Q: A tryptophan, beside a leucine and a phenylalanine on a helix, marks the site on our target, the bacterial flagellar assembly factor FliW.

The target sequence is: MSDEATTIEDKTIRFPGGIPGFPQLERFVLVEVAPDSPFHELRSLDDPDVAMLVTVPWLFFPDYAPEIPEEDRVELGIERPEDATVFTTVSFDPDDENALILNLLGPFVVNVAERVGRQLVLADSDYPARARVELAAT

The starting binder, a nanobody, is: QVQLQESGGGLVQPGGSLRLSCAASGDTISNYYLGWYRQSPGKQRELVATISSDGSPFHVYSVKGRFTISRENAKNAWYLQMNSLKPEDTGVYYCHAFYGSGEKSWGQGTQVTVSS

Here is the predicted structure of the unmutated complex.
Amino acid sequence: MSDEATTIEDKTIRFPGGIPGFPQLERFVLVEVAPDSPFHELRSLDDPDVAMLVTVPWLFFPDYAPEIPEEDRVELGIERPEDATVFTTVSFDPDDENALILNLLGPFVVNVAERVGRQLVLADSDYPARARVELAAT
Amino acid sequence: QVQLQESGGGLVQPGGSLRLSCAASGDTISNYYLGWYRQSPGKQRELVATISSDGSPFHVYSVKGRFTISRENAKNAWYLQMNSLKPEDTGVYYCHAFYGSGEKSWGQGTQVTVSS
């Protein structure tokens, strides 16, 4: 509580109403996992035991084209693609350390300027919640 | 919308080297995430390497140590240096750039063939 929360307030991303599974956790930061890593931790400032691994989905699914519903765009103040950034949760396949699984159905969408976001469910899409990509075939 | 054009592909023997270049026009690339992807015959397009707007590179395991992605914002271009090439590196290599929530562009592709 008296750690660095106030000194990183300008780095805080707010999710009004929380995120799925954590409706009471509204304040998060993105923390770099390692130098030169495409992964970040989305870490709660409200509960130190809550963090999840995230990534920019276009890195692994370059044709990903989520359509942000109009209601969400208006609520978040997003008028153009550059007004937002998008990330998804990511995990490693427990049976194949070279495979990643991304939740393409439930992206986080963040207004860059306002630092406010929402985790969506793209109910009208065919995107999977567990999209698998193998990074390095041997 | 940014337009992308690859160059530098070709035929090379195993163990050889190639340097791919991607030239961008229509927008500056400084805020873009930039990447190289490849597609082998009969397979889906796969990630090879990316470099963030901050210049932080990421290489997939199969090419780490052999390939190096770099960017040159002043020339509106980025590169893939490919060393110690193997037959399994054969494919069409595409450059890709994205920004924001979905601004993205692909190049046309350049063929890399590694064969003895």
């Amino acid at each position: 509580m008296s750690d660095e929360a106030t000194t990183i307030e300008d780095k805080t991303i707010r999710f009004p109403g929380g995120i799925p599974g954590f409706p009471q956790l509204e304040r998060f930061v993105l923390v770099e996992v390692a130098p030169d890593s495409p992964f970040h931790e989305l870490r709660s400032l409200d509960d130190p035991d809550v963090a999840m691994l995230v990534t920019v989905p276009w890195l692994f699914f370059p044709d990903y084209a989520p359509e942000i519903p109009e209601e969400d765009r208006v609520e978040l103040g997003i008028e153009r693609p550059e007004d937002a950034t998008v990330f998804t949760t990511v995990s490693f396949d427990p049976d194949d350390e070279n495979a990643l699984i991304l939740n393409l159905l439930g992206p986080f969408v963040v207004n860059v300027a306002e630092r406010v976001g929402r985790q969506l469910v793209l109910a009208d899409s065919d995107y999977p919640a567990r999209a698998r990509v193998e990074l390095a075939a041997t | 919308q940014v337009q992308l054009q690859e160059s530098g592909g070709g035929l090379v023997q195993p163990g050889g080297s190639l340097r791919l270049s991607c030239a961008a026009s229509g927008d500056t690339i400084s805020n873009y995430y930039l990447g190289w992807y490849r597609q082998s015959p009969g397979k889906q397009r796969e990630l090879v390497a990316t470099i963030s707007s901050d210049g932080s590179p990421f290489h997939v395991y199969s090419v780490k140590g052999r390939f190096t992605i770099s960017r040159e914002n002043a020339k509106n271009a980025w590169y893939l240096q490919m060393n110690s090439l193997k037959p399994e590196d054969t494919g069409v290599y595409y450059c890709h750039a994205f920004y924001g929530s979905g601004e993205k562009s692909w190049g046309q592709g350049t063929q890399v063939t590694v064969s003895s």

How should I read the outcomes?

A: Every structure and outcome is a computed prediction, unconfirmed by experiment. Each step makes replacements in the parent sequence, the best binder so far, and is compared with it. Numbering is sequential along each chain and follows no antibody scheme.

Q: Do S to L at position 52 and F to W at position 98 improve binding?

A: No, predicted binding is far worse. The binder's S52, in CDR2, has no steady contact, while F98, in CDR3, rests on the target's hydrophobic V56, W58 and L59. The variant has no reliable pose to reveal which replacement hurts.

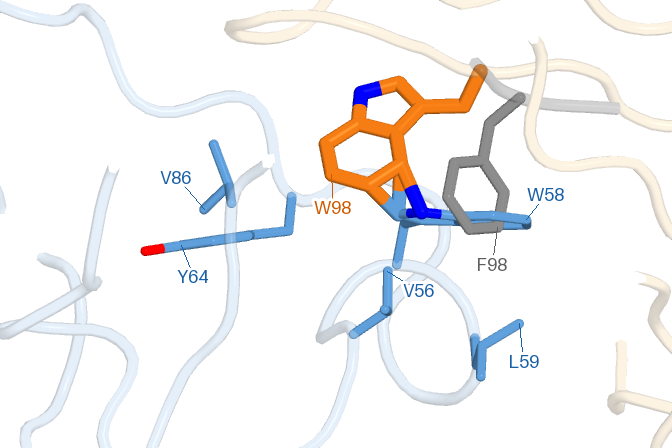
F to W at binder position 98 (old side chain gray, new orange), with target V56, W58 and L59 in blue. Only one of the repeated predictions is pictured each time, with dashes for its possible hydrogen bonds; only those that persist from model to model count as bonds in the text.

Q: Could H to F at position 96 and S to I at position 101 give a tighter hold?

A: No, a much looser hold is predicted, with no dependable pose. In the parent sequence, H96 hydrogen-bonds to the backbone of target P62, and S101 to those of P81 and A84. Neither new side chain can hydrogen-bond, which may matter.

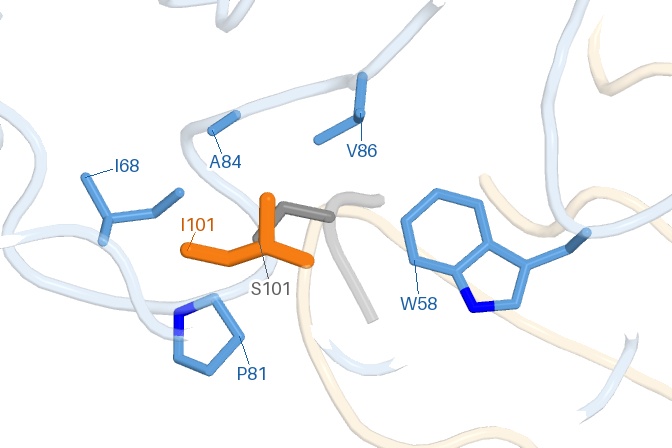
S to I at position 101, with target W58, P81 and A84.

Q: Say we make P to K at position 57 and F to L at position 58. Gain, loss or no real change?

A: A large predicted loss. In CDR2, P57 lies against target D36 and F58 against target P38. Removing proline might loosen the loop, but the variant's placement is too uncertain to tell.

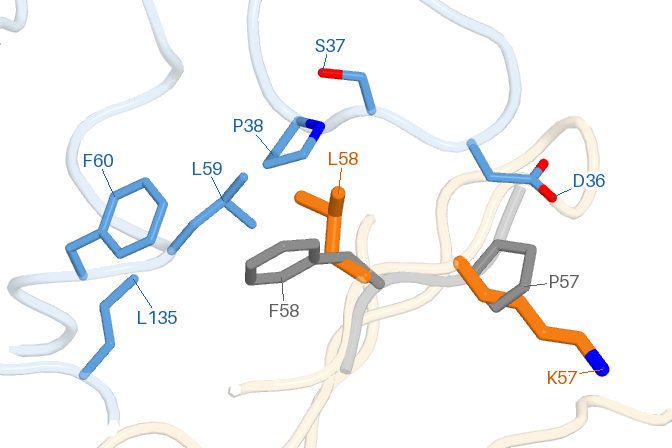
P to K at position 57 and F to L at position 58, with target D36 and P38.

Q: What consequence do E to S at position 103 and K to D at position 104 have?

A: Modelled binding becomes much weaker, and no clear pose emerges. Binder E103 originally touches target P81, and K104 touches target D63. An aspartate at 104 would plausibly repel D63.

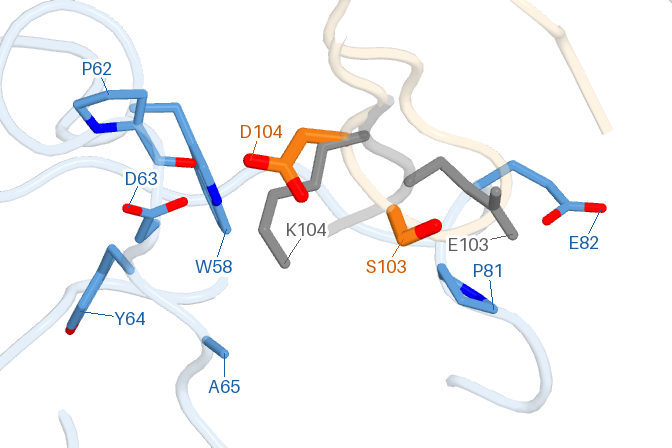
E to S at position 103 and K to D at position 104, with target D63 and P81.

Q: Does the nanobody bind better with F to W at position 58 and F to L at position 98?

A: No, it is predicted to bind far worse. This enlarges the ring on target P38 and removes the one on V56, W58 and L59. Either could spoil the fit, but the new contacts are unresolved.

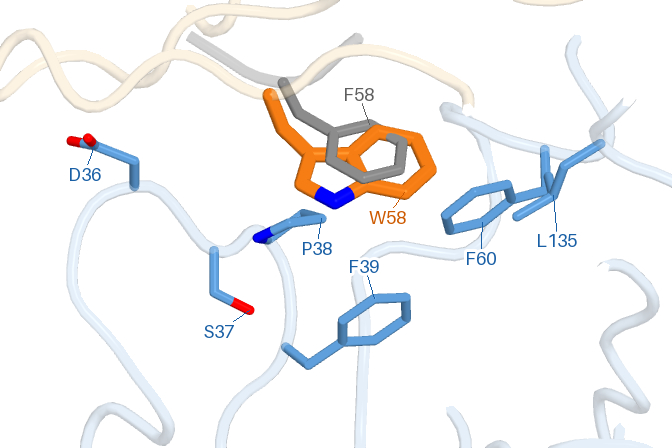
F to W at position 58, with target P38 and L135.

Q: Could H to R at position 96 and G to S at position 102 tighten the hold?

A: No, the computed hold is far looser. Binder H96 sits against target P62, and G102 grazes target W58 and P81. Larger residues may crowd CDR3, though there is no trustworthy pose to check.

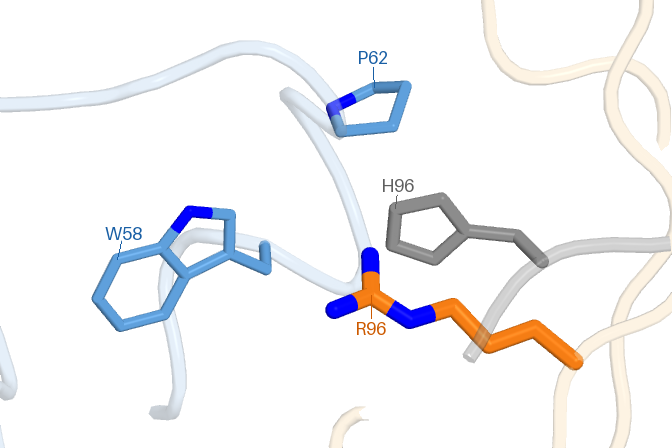
H to R at position 96, with target W58 and P62.

Q: Suppose we pair F to L at position 58 with S to R at position 101. Gain or loss?

A: A predicted loss. The pose shifts: binder residue 58 moves from target P38 to L135, and residue 101 trades its bonds to P81 and A84 for packing on T85 and V112. Binder Y33 gains bonds to the backbone of target D36 and S37, apparently too little compensation, as Y37 also loses its bond to target W58.

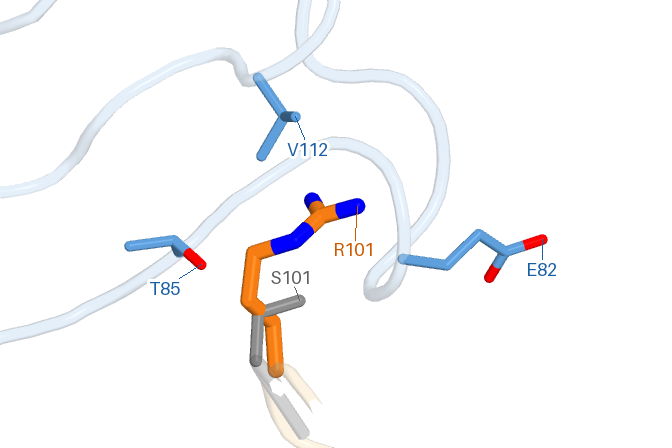
S to R at position 101, with target T85 and V112.

Q: What follows from T to D at position 50 and G to S at position 100?

A: Predicted binding becomes much weaker, without a settled pose. Binder T50 packs against target L59, and G100 skims the stretch around target A84. A charge beside leucine may be costly, as may losing glycine's flexibility.

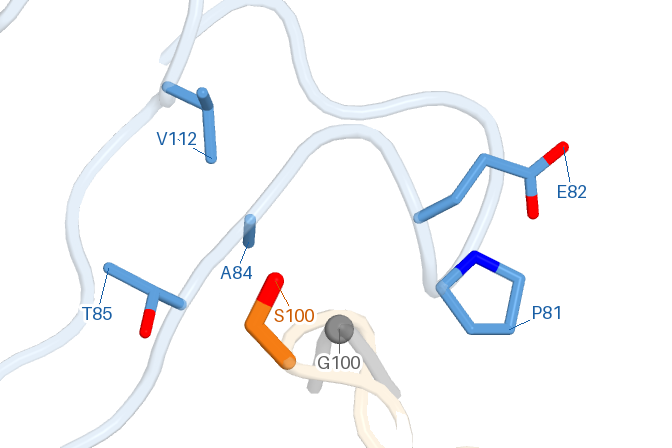
G to S at position 100, with target E82, A84 and T85.

Q: Do D to A at position 54 and F to I at position 58 improve binding?

A: Yes, predicted binding goes up, and this becomes the parent sequence. Binder D54 has no steady contact, whereas A54 touches target D36 and bonds to it through its backbone, perhaps because charge repulsion is gone. The pose shifts, taking residue 58 from target P38 to L135. Binder S52 and S53 also bond to D36, and framework R45 forms a salt bridge with target D63, although Y37 loses its bond to target W58.

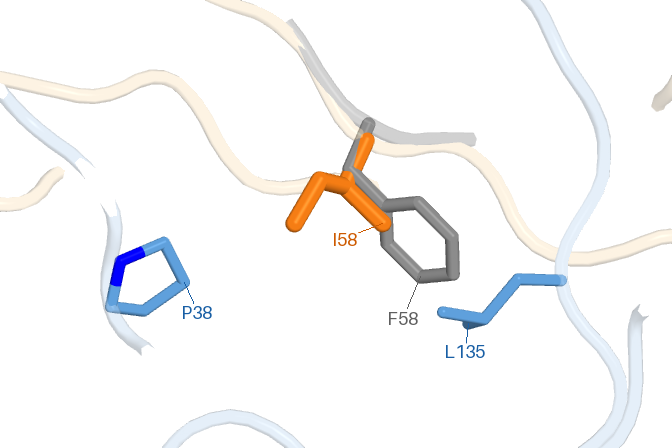
F to I at position 58, with target P38 and L135.

Q: Could S to M at position 52 and F to W at position 98 give a tighter hold?

A: Yes, a tighter hold is predicted, and both carry forward. Binder M52 exchanges serine's hydrogen bond for packing on target D36 and P38, while G55 and S56 take over from S53 in bonding to D36. W98 keeps only target V56 from the old ring's contacts. The same tryptophan accompanies a loss in the first step, so its partner or the parent sequence seems to matter.

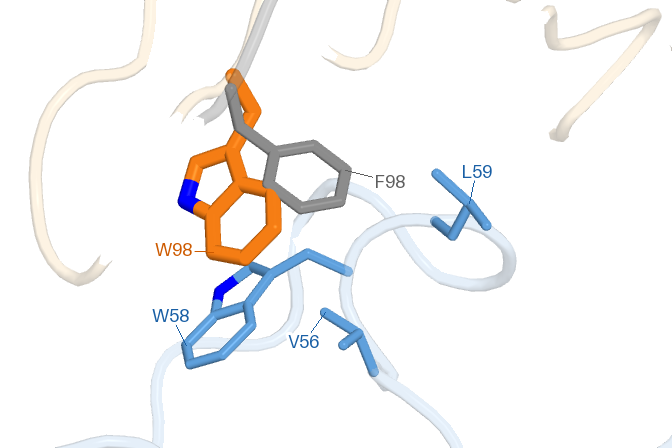
F to W at position 98, with target V56, W58 and L59.

Q: Say we introduce S to T at position 53 and S to D at position 56. Gain, loss or neither?

A: A large computed loss, with no convincing pose. Binder S53 only brushes target D36, but S56 bonds to it through both backbone and side chain. Aspartate there would probably set like charges together.

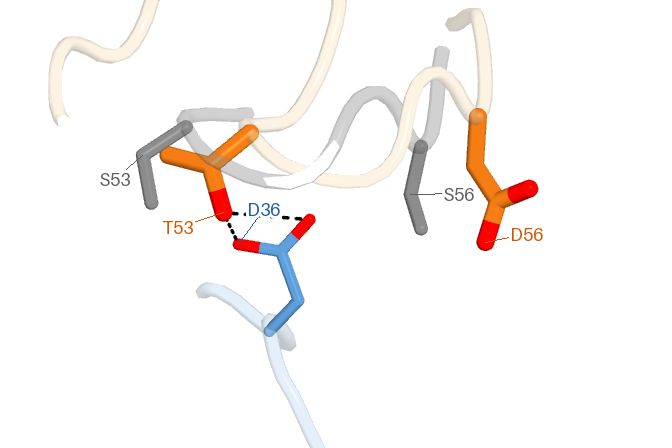
S to T at position 53 and S to D at position 56, with target D36.

Q: How do Y to R at position 32 and Y to W at position 33 affect binding?

A: Predicted binding becomes stronger, and both join the parent sequence. In CDR1, residue 32 has no steady contact before or after. Y33 touches target L59, whereas W33 spans P38, V56 and L59, making the broader ring the likelier contributor. Binder W98 moves from target V56 to P62, and Y37 stops packing on L59.

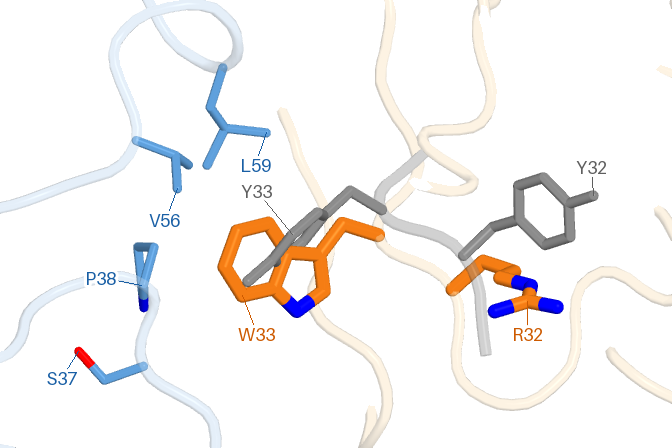
Y to R at position 32 and Y to W at position 33, with target P38, V56 and L59.

Q: Is binding better with A to F at position 54 and S to H at position 101?

A: No, it is predicted to be far worse. The pose shifts, with residue 54 leaving target D36 for T85, and residue 101 going from light contact to packing on R73 and P81. Binder G55 and S56 lose their backbone bonds to D36, suggesting that CDR2 is dislodged.

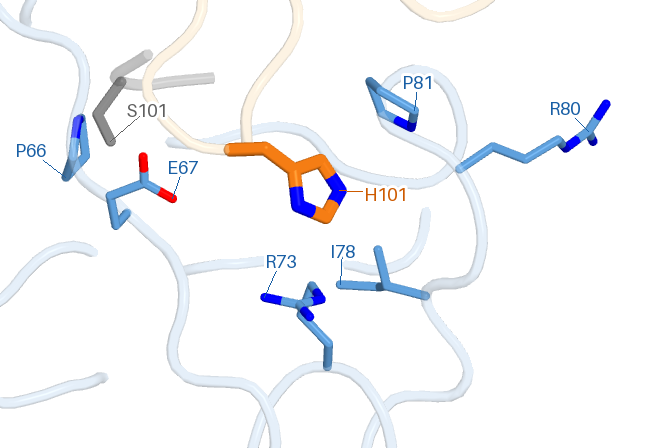
S to H at position 101, with target R73 and P81.

Q: Could S to G at position 56 and S to D at position 101 strengthen the hold?

A: No, the modelled hold is much looser and the placement uncertain. Glycine lacks the hydroxyl that bonds to target D36, and aspartate brings negative charge where S101 grazes target E82. Either could contribute.

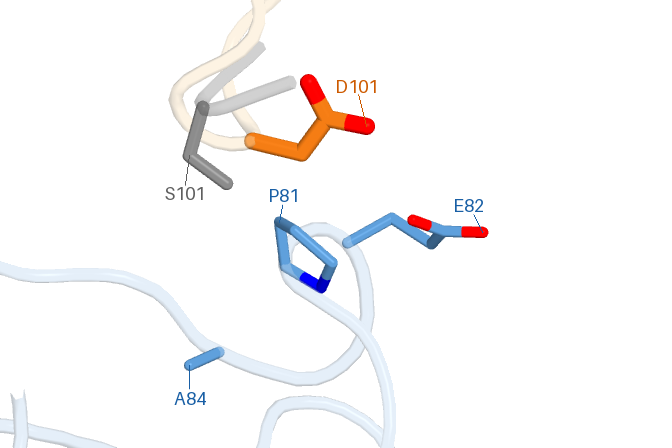
S to D at position 101, with target P81, E82 and A84.

Q: Take T to W at position 50 with S to V at position 101. Gain or loss?

A: A large predicted loss. Binder residue 50 moves from target L59 to F60, and V101 packs on E82 and A84, which serine only skims. Binder W33 and S53 gain bonds to target D36, but A54's packing and G55's bond there disappear, so the added bulk may displace CDR2.

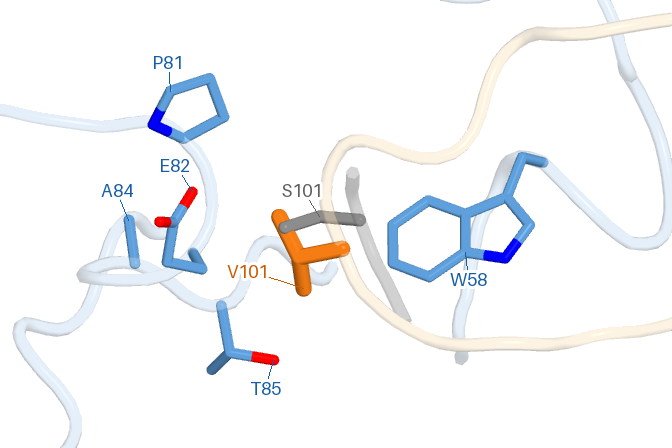
S to V at position 101, with target E82 and A84.

Q: What consequence do A to P at position 54 and W to L at position 98 have?

A: Computed binding becomes much weaker. Binder residue 54 loses contact with target D36, plausibly because proline has no backbone NH to donate. Residue 98 moves from target W58 and P62 to V56 and L59, while binder W33 loses V56 and M52 loses P38.

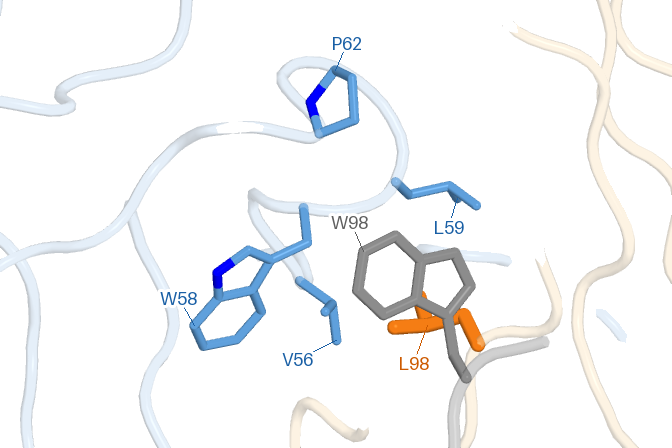
W to L at position 98, with target V56, W58, L59 and P62.

Q: Do W to V at position 33 and M to R at position 52 improve binding?

A: No, predicted binding is far worse. Binder V33 scarcely reaches target L59 and gives up P38 and V56. R52 keeps target D36 but loses P38, and binder G55 and S56 lose their bonds to D36. An opposite charge seems not to make up for the lost fit.

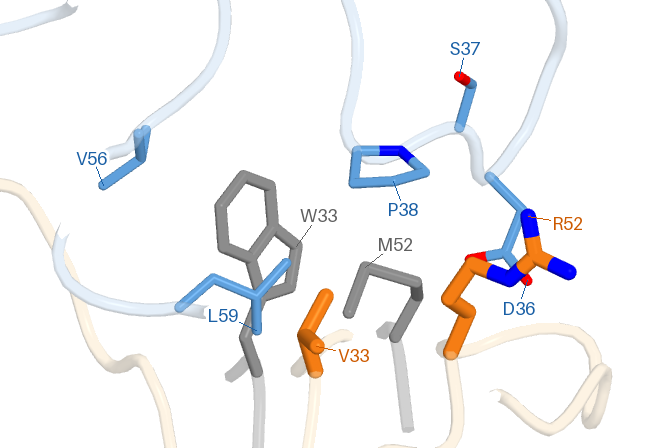
W to V at position 33 and M to R at position 52, with target D36, P38 and L59.

Q: Could S to Y at position 56 and S to T at position 101 give a tighter hold?

A: No, a far looser hold is expected. Binder Y56 loses serine's bonds to target D36, while residue 101 stays peripheral, now brushing target W58. Binder W33 gains D36 but leaves V56, and G55 loses its bond to D36, again suggesting a disturbed CDR2.

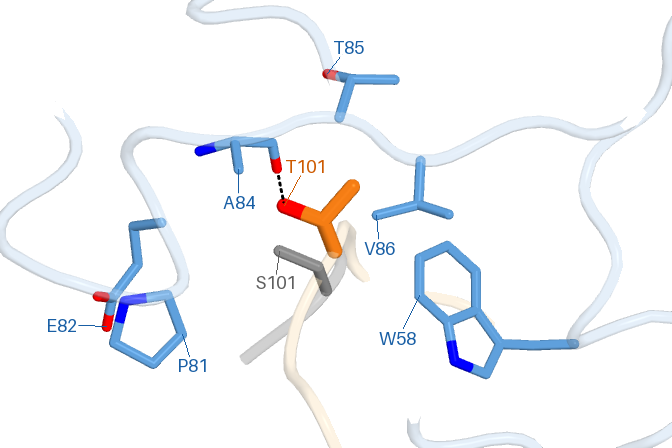
S to T at position 101, with target W58, P81 and A84.

Q: Which design comes out best overall?

A: Predicted to bind far better than the start, it is: QVQLQESGGGLVQPGGSLRLSCAASGDTISNRWLGWYRQSPGKQRELVATIMSAGSPIHVYSVKGRFTISRENAKNAWYLQMNSLKPEDTGVYYCHAWYGSGEKSWGQGTQVTVSS

It carries Y to R at position 32, Y to W at position 33, S to M at position 52, D to A at position 54, F to I at position 58 and F to W at position 98.

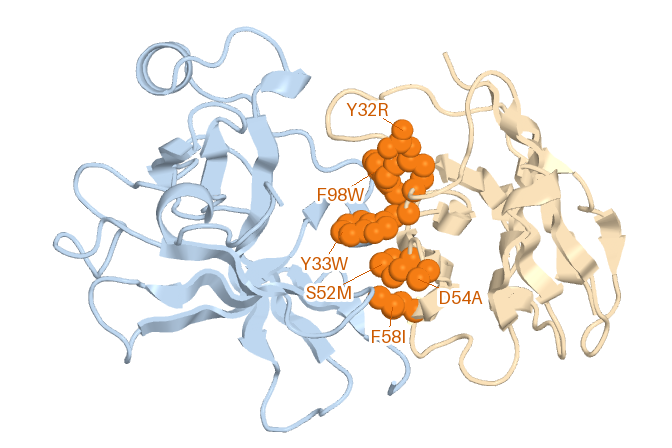
The final complex, with the target pale blue, the binder pale orange and the changed side chains as orange spheres.

Q: What does this target want from a binder?

A: The predictions favor a CDR2 that surrounds target D36 with backbone hydrogen bonds from small residues at 53 to 56, plus serine's hydroxyl at 56. They also favor hydrophobic cover: binder M52 and I58 on target P38, a broad ring at 33 across P38, V56 and L59, and another at 98 on W58 and P62. In the framework, Y37, R45 and W106 meet target P62, R45 pairs with D63, and Y61 bonds to E134.

They disfavor variants with acidic residues at 50, 54 or 56, bulky rings at those positions, proline at 54, or smaller side chains at 33 or 98. Every replacement of binder S101 also accompanies a predicted loss. Since all replacements come in pairs, these preferences for individual positions remain inferences.